# A helical minibinder against a Sphingomonas Panacea domain

The target is a Panacea domain-containing protein from Sphingomonas: MPAWSPEIANEFIRMAQANRHALNQMQLQKLVYIAHGWCLAYTDNPLTGDRPEAWSFGPVYRRLAIALARYGRAPVTSAICVGDLHRAWPVQGSVQVAKADLDGSESDTIAMVYRDYSCLDAAQLATITQRPGTPWHKTFAAGAGERRDIPHSLVRDQFVKIAETAGSQEAR

The starting binder has 76 residues: MDEIYDYLFSNVSPASKKKLRKIIKKMRKKGMSDEEIAEALAEMALDFLEIYFKNPGLAGLGTFNDLFVDYIEKLL

In silico complex, binder last:
């Protein structure tokens, strides 16, 4: 069963805390998206069950955005709780940390994405996710597709092509 | 209902907390359920988040949470 985007974000937040590294919500959105793309390419299975949407500043997971909005541009300093995963208040006020039951290939992919992408700044991550021909660019369609779901098939196709074309050096 | 903003909008100024309480009270007077209020606030937060990131100068005017409360107040 695929994880929710906030559960995957928590994996990156935990790694960042362990490395005394600050990640903001825009970086987290892109890291979760990139990890999802590599999972599709390597395993043919989605990492996230929720789909990213085409927003004006790139692919965005709606549930993750709600959970992290309060941080603005500041570093995300706390894990996301189960209550933050639900629609809205006052559905419930759990303080329990949201955690997915990930298999080894999913965990390995997340670790690889953290290692290779977490040091990139927001502009570098935006370039990777927003260049012409990317799933976001096709879906956003110069504004006509704003806030629409980015299909898993487009994301999979991009990351398969990255893996095939460059032997992974383009993904860096 | 006051606990909703403490959970989701921690680190707002006392003035913003006061404004948020008034906003929630107005929504209740309009007949909105707690679920409807929470959904509306979440959708407004997403809309403001997009405005906030498209306008980097806003960060100089205040915290995200305080600016968001001002944004909601203007919509009402």
């Amino acid at each position: 069963m695929p994880a929710w985007s906030p559960e995957i974000a928590n994996e990156f937040i935990r790694m960042a805390q362990a490395n005394r590294h600050a990640l903001n919500q825009m970086q987290l959105q892109k890291l979760v998206y990139i990890a999802h793309g590599w999972c599709l390419a390597y395993t043919d299975n989605p990492l996230t069950g929720d789909r990213p949407e085409a927003w004006s500043f790139g692919p965005v997971y709606r549930r993750l955005a709600i959970a992290l909005a309060r941080y603005g541009r500041a570093p995300v300093t706390s894990a996301i709780c189960v209550g933050d995963l639900h629609r809205a208040w006052p559905v419930q006020g759990s303080v329990q940390v949201a955690k997915a039951d990930l298999d080894g290939s999913e965990s390995d992919t997340i670790a690889m994405v953290y290692r290779d992408y977490s040091c990139l700044d927001a502009a570098q991550l935006a370039t990777i996710t927003q260049r012409p021909g990317t799933p976001w660019h096709k879906t956003f369609a110069a504004g006509a597709g704003e806030r629409r779901d980015i299909p898993h098939s487009l994301v999979r196709d991009q990351f398969v092509k990255i893996a095939e074309t460059a032997g992974s050096q383009e993904a860096r | 209902m006051d606990e909703i903003y403490d959970y989701l909008f921690s680190n707002v100024s006392p003035a913003s907390k006061k404004k948020l309480r008034k906003i929630i009270k107005k929504m209740r007077k309009k007949g909105m359920s707690d679920e409807e209020i929470a959904e509306a606030l979440a959708e407004m937060a997403l809309d403001f988040l997009e405005i906030y990131f498209k306008n980097p100068g806003l960060a100089g005017l205040g915290t995200f949470n305080d600016l968001f409360v001002d944004y909601i107040e203007k919509l009402l």

The binder's third helix lies across target Trp55, Phe57, Ile66 and Ala69, in a patch bordered by arginines, while its first helix meets target Asp84 and Trp89. All structures and outcomes here come from computation and have not been checked by experiment. Each variant carries binder mutations and is compared with the baseline, the best design up to that point.

## The third helix and the aromatic patch

Leu49Val is predicted to impair binding severely. Leu49 rests against target Ala69, whereas the valine variant cannot be placed on the target with confidence. Valine is shorter and less suited to a helix, and either property might explain the loss.

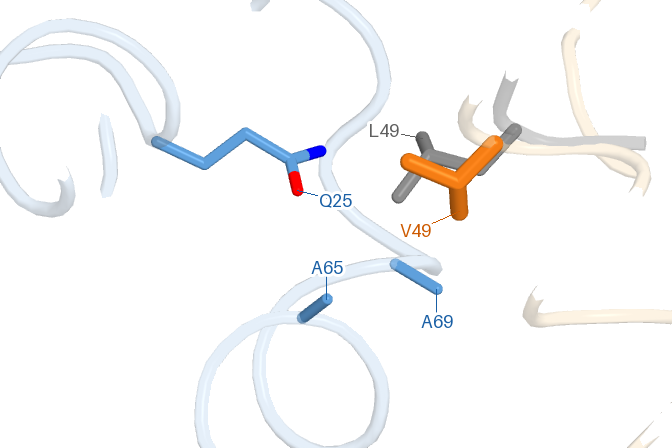
Leu49Val near target Gln25, Ala65 and Ala69, with the old side chain gray, the new one orange and target residues blue. The close-ups each come from a single predicted structure, whose polar contacts are dashed; the text counts only contacts that most of the models share.

With Glu50Leu + Pro56Leu, predicted affinity decreases sharply. Glu50 lies against target Trp55 and Phe57, hydrogen bonds to Ser56 and forms a salt bridge with Arg147, while binder Pro56 only grazes target Arg73. Leucine cannot make those polar bonds, a plausible cause, but the variant yields no reliable complex and the proline change may contribute.

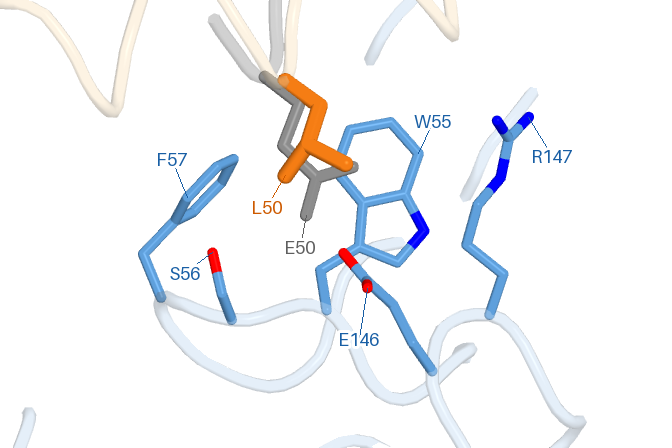
Glu50Leu with target Trp55, Ser56, Phe57, Glu146 and Arg147.

Ala42Glu + Leu49Tyr is predicted to bind more tightly and becomes the baseline. Where leucine meets only target Ala69, tyrosine also reaches Trp55, Phe57 and Ala65 and hydrogen bonds to Gln25. A ring with a polar tip seems well matched to this greasy pocket and its polar edge. Binder Glu42 keeps alanine's contact with target Ile66 and trades Ala88 for a salt bridge with Arg87. This comparison cannot divide the credit.

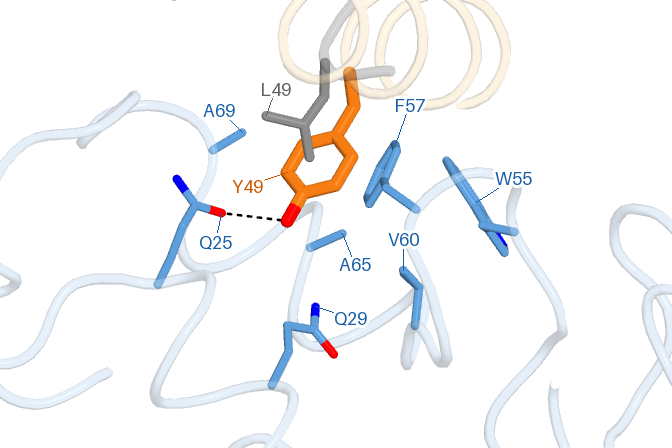
Leu49Tyr among target Gln25, Gln29, Trp55, Phe57, Val60, Ala65 and Ala69.

Lys54Gln is expected to hurt and is set aside. Lysine lies along target Ser56 and Phe57; glutamine hydrogen bonds to Ser56 but leaves Phe57. The new bond apparently does not repay the lost contact between lysine's long carbon chain and the ring.

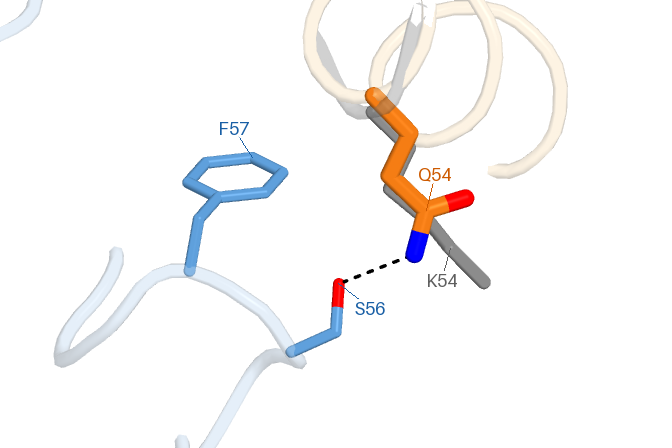
Lys54Gln beside target Ser56 and Phe57.

Glu3Asp + Ala45Leu is predicted to be beneficial, and both mutations are carried forward. Ala45 hardly reaches target Ile66, whereas leucine sits firmly against it. Binder residue 3 goes from no lasting contact to brushing target Trp89. Added hydrophobic packing is the likelier explanation, although neither mutation is tested alone.

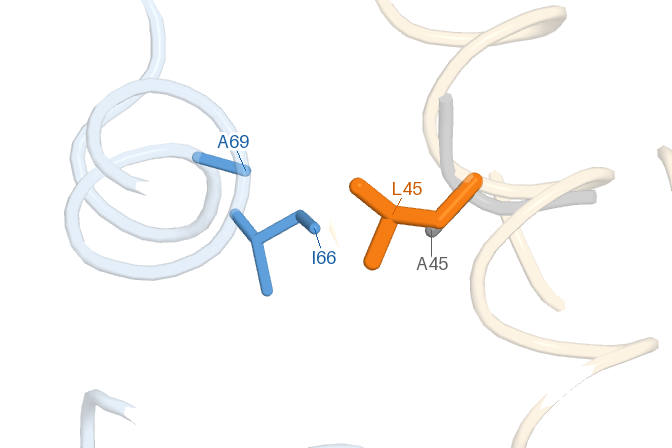
Ala45Leu next to target Ile66 and Ala69.

## The central pocket and its rim

Phe48Tyr + Asn65Ser is predicted to be neutral, so the baseline stands. Neither ring at binder position 48 engages the target steadily. Serine retains only a trace of asparagine's contact with target Arg70, suggesting that this contact matters little.

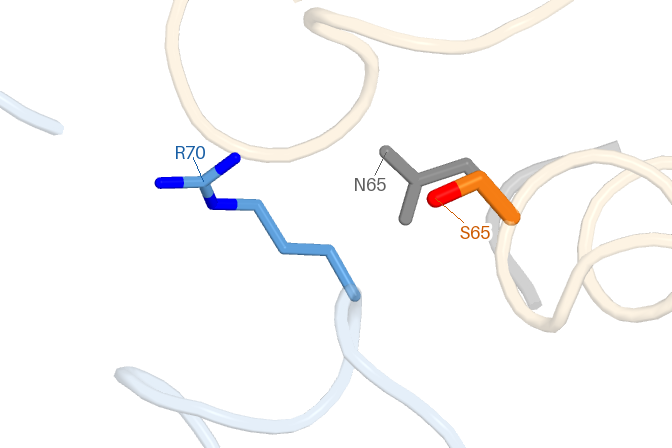
Asn65Ser beside target Arg70.

Predicted affinity decreases with Met32Phe + Tyr49Leu, and the pair is dropped. Binder residue 32 stays clear of the target in both forms. Leu49 still touches target Trp55, Ala65 and Ala69, but gives up Met26, Phe57 and the hydrogen bond to Gln25. Together with the earlier variants, this suggests that the pocket rewards tyrosine's reach.

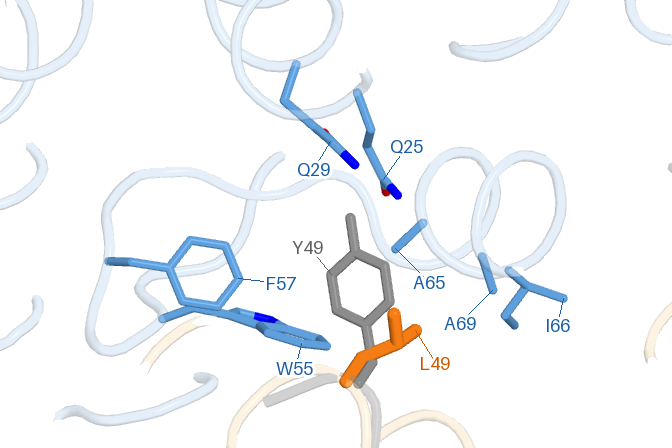
Tyr49Leu among target Gln25, Gln29, Trp55, Phe57, Ala65, Ile66 and Ala69.

Tyr52Lys + Asn55Asp is predicted to bind far more weakly and is discarded. Tyr52 covers target Gly72 and Arg73, and binder Asn55 skims Arg73; the variant has no dependable binding geometry. Replacing a flat ring with a positive charge beside arginine could be responsible, though the aspartate's share is unknown.

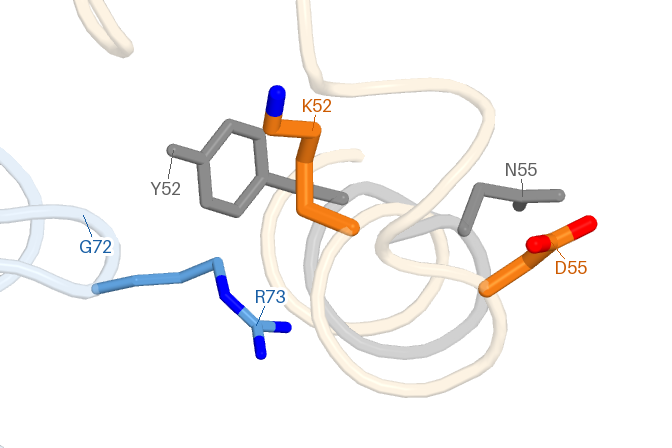
Tyr52Lys + Asn55Asp near target Gly72 and Arg73.

Leu46Met is predicted to be deleterious, and leucine stays. Methionine keeps leucine's contacts with target Trp55, Arg62 and Ile66 and adds Ala65, but binder Tyr49 loses Trp55 and Ala69. The longer side chain may displace its neighbor in the shared pocket.

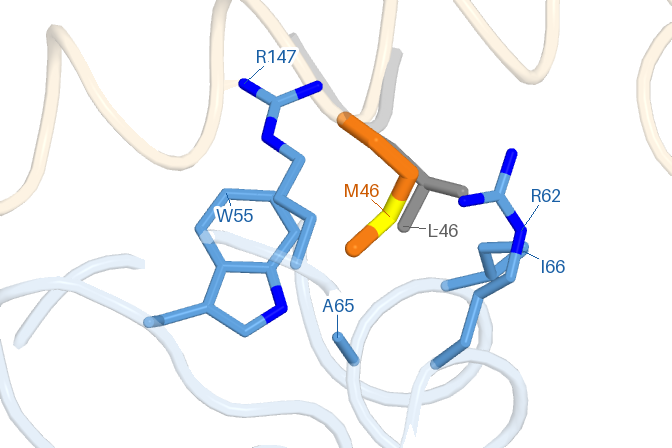
Leu46Met with target Trp55, Arg62, Ala65, Ile66 and Arg147.

For Asp34Leu + Asn55Gln, predicted affinity is essentially unchanged, and neither is kept. Binder residue 34 loses a faint contact with target Trp89, and glutamine skims target Arg73 just as asparagine does. Both positions appear peripheral.

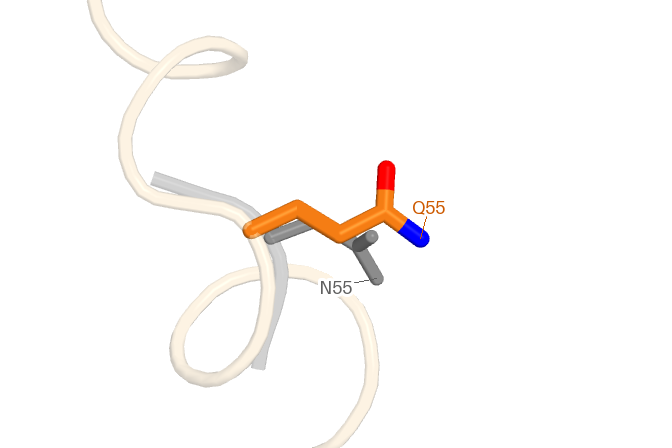
Asn55Gln, with no target residue close enough to be drawn.

## The flank along the target's Arg87 loop

Leu8Val + Glu42Ala is expected neither to help nor to hurt, leaving the baseline in place. Binder residue 8 shifts from target Arg87 to Trp89, while residue 42 loses Ile66 and retains Ala88. The Glu42 salt bridge is absent from this model of the baseline, so it may be intermittent.

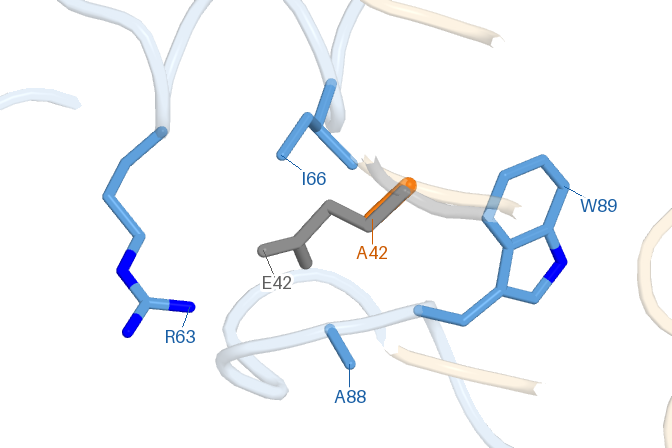
Glu42Ala near target Arg63, Ile66, Ala88 and Trp89.

Leu8Val + Lys54Phe is predicted to impair binding and is not adopted. Valine meets target Ala88 in place of Arg87, phenylalanine meets Ser56 in place of Phe57, and binder Pro56 slips off target Arg73. Since Leu8Val is tolerated in the previous pairing, suspicion falls on position 54, where glutamine also forfeits Phe57.

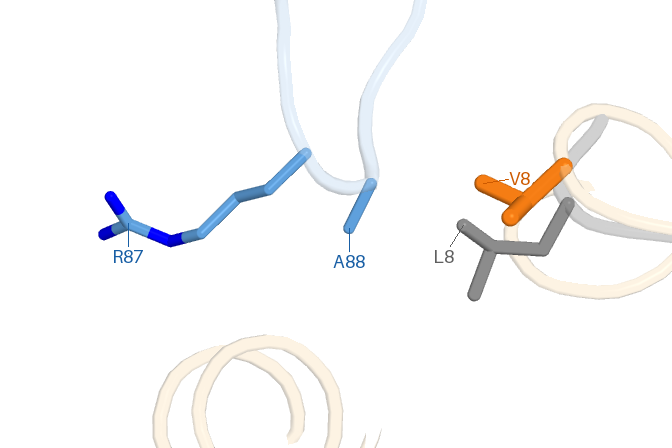
Leu8Val beside target Arg87 and Ala88.

Glu42Lys is predicted to be neutral and is not retained. Glutamate touches target Ile66 and Ala88, whereas lysine makes no persistent contact. Tolerance of a charge reversal suggests that Glu42 contributes little to this baseline.

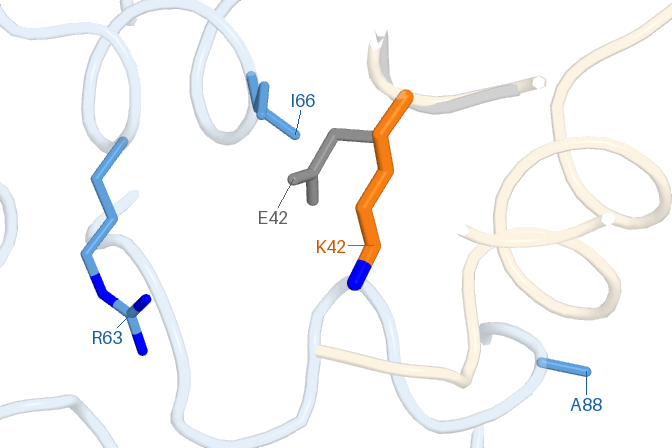
Glu42Lys near target Arg63, Ile66 and Ala88.

With Ile4Gln, predicted affinity increases, giving a new baseline. Isoleucine leans on target Trp89, while glutamine merely brushes Gln92. Elsewhere, binder Tyr7 gains target His86 and binder Leu45 gains target Ala69. The mutated residue's own contacts do not explain the benefit; releasing Trp89 may let the helices settle better.

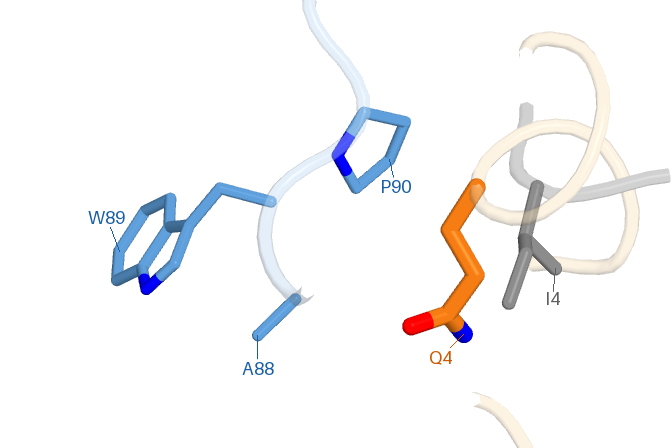
Ile4Gln near target Ala88, Trp89 and Pro90.

## The polar edges of the site

Asp3Asn + Glu50Tyr is predicted to bind more weakly and is left behind. Binder residue 3 loses a backbone hydrogen bond to target Gln92. Tyr50 preserves contact with target Trp55, Phe57 and Ser56 and hydrogen bonds to Glu146, whose charge is unfavorable for glutamate, but it sacrifices the salt bridge to Arg147. Leucine cannot form that bridge either, which hints at its importance, although both substitutions come with a second mutation.

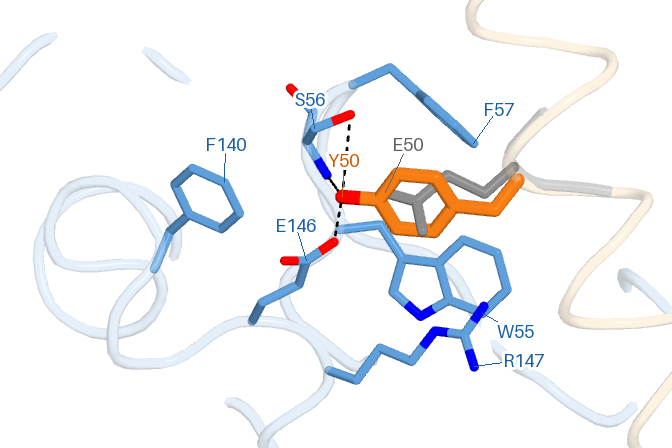
Glu50Tyr with target Trp55, Ser56, Phe57, Phe140, Glu146 and Arg147.

Asp6Ser + Asn65Ser leaves predicted affinity about level, and the baseline holds. Binder residue 6 loses a glancing contact with target Gln92, and Ser65 again loosens the contact with target Arg70. Neither interaction seems essential.

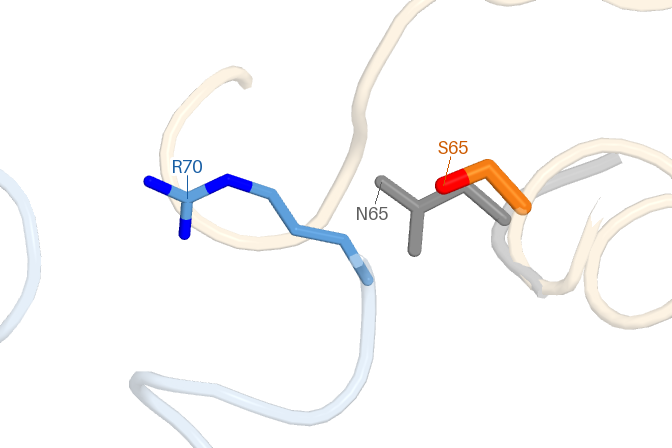
Asn65Ser next to target Arg70.

Glu42Lys + Ala59Val is expected to hurt and is not kept. In this baseline Glu42 pairs with target Arg87, whereas lysine touches only Ile66. Val59 presses on target Arg73, which alanine scarcely reaches, while binder Pro56 loses Arg73 and binder Tyr7 loses target His86. Because Glu42Lys alone is neutral on the previous baseline, the cause could be crowding by valine or a salt bridge that now matters more.

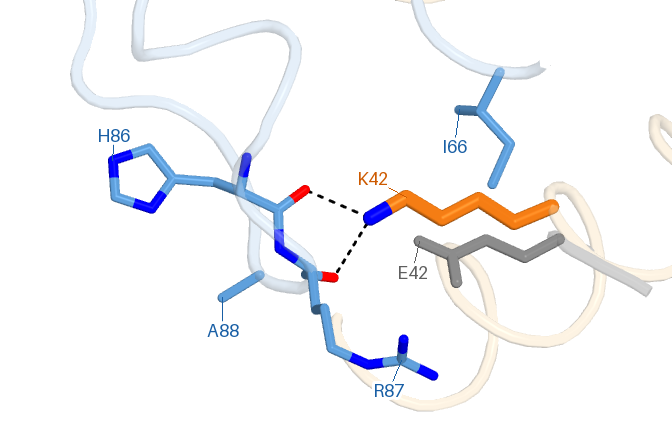
Glu42Lys near target Ile66, His86, Arg87 and Ala88.

## What the target asks of a binder

The best design combines Glu3Asp + Ile4Gln + Ala42Glu + Ala45Leu + Leu49Tyr and is predicted to bind far more tightly than the start, with a confidently modelled interface: MDDQYDYLFSNVSPASKKKLRKIIKKMRKKGMSDEEIAEALEEMLLDFYEIYFKNPGLAGLGTFNDLFVDYIEKLL

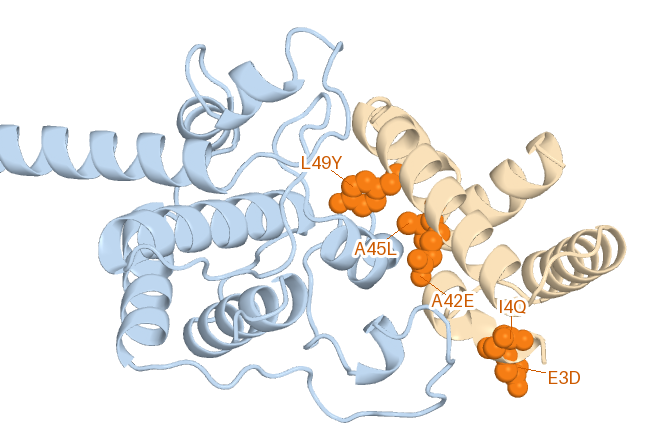
The final complex, with the target pale blue, the binder pale orange and side chains that differ from the start as orange spheres.

The predictions favor an interface carried by the binder's third helix. Tyrosine at 49 fills the pocket beside target Trp55 and Phe57 and bonds to Gln25, with leucines at binder positions 45 and 46 covering target Ile66. Binder Tyr52 and Phe53 present rings to the region of target Gly72 and Arg73, and binder Lys54 lies against target Phe57.

Acidic residues suit the rim: binder Glu43 pairs with target Arg62, and binder Asp47 and Glu50 with target Arg147, although positions 43 and 47, like 53, are never varied. Binder Glu42 can pair with target Arg87 but appears less critical. On the first helix, glutamine is preferred to isoleucine at 4, and Tyr7 lies along the target's Arg87 loop.

The predictions disfavor smaller aliphatic residues at binder position 49, methionine at 46, and glutamine or probably phenylalanine at 54. With less certainty, they also argue against removing the acid at 50 or the ring at 52.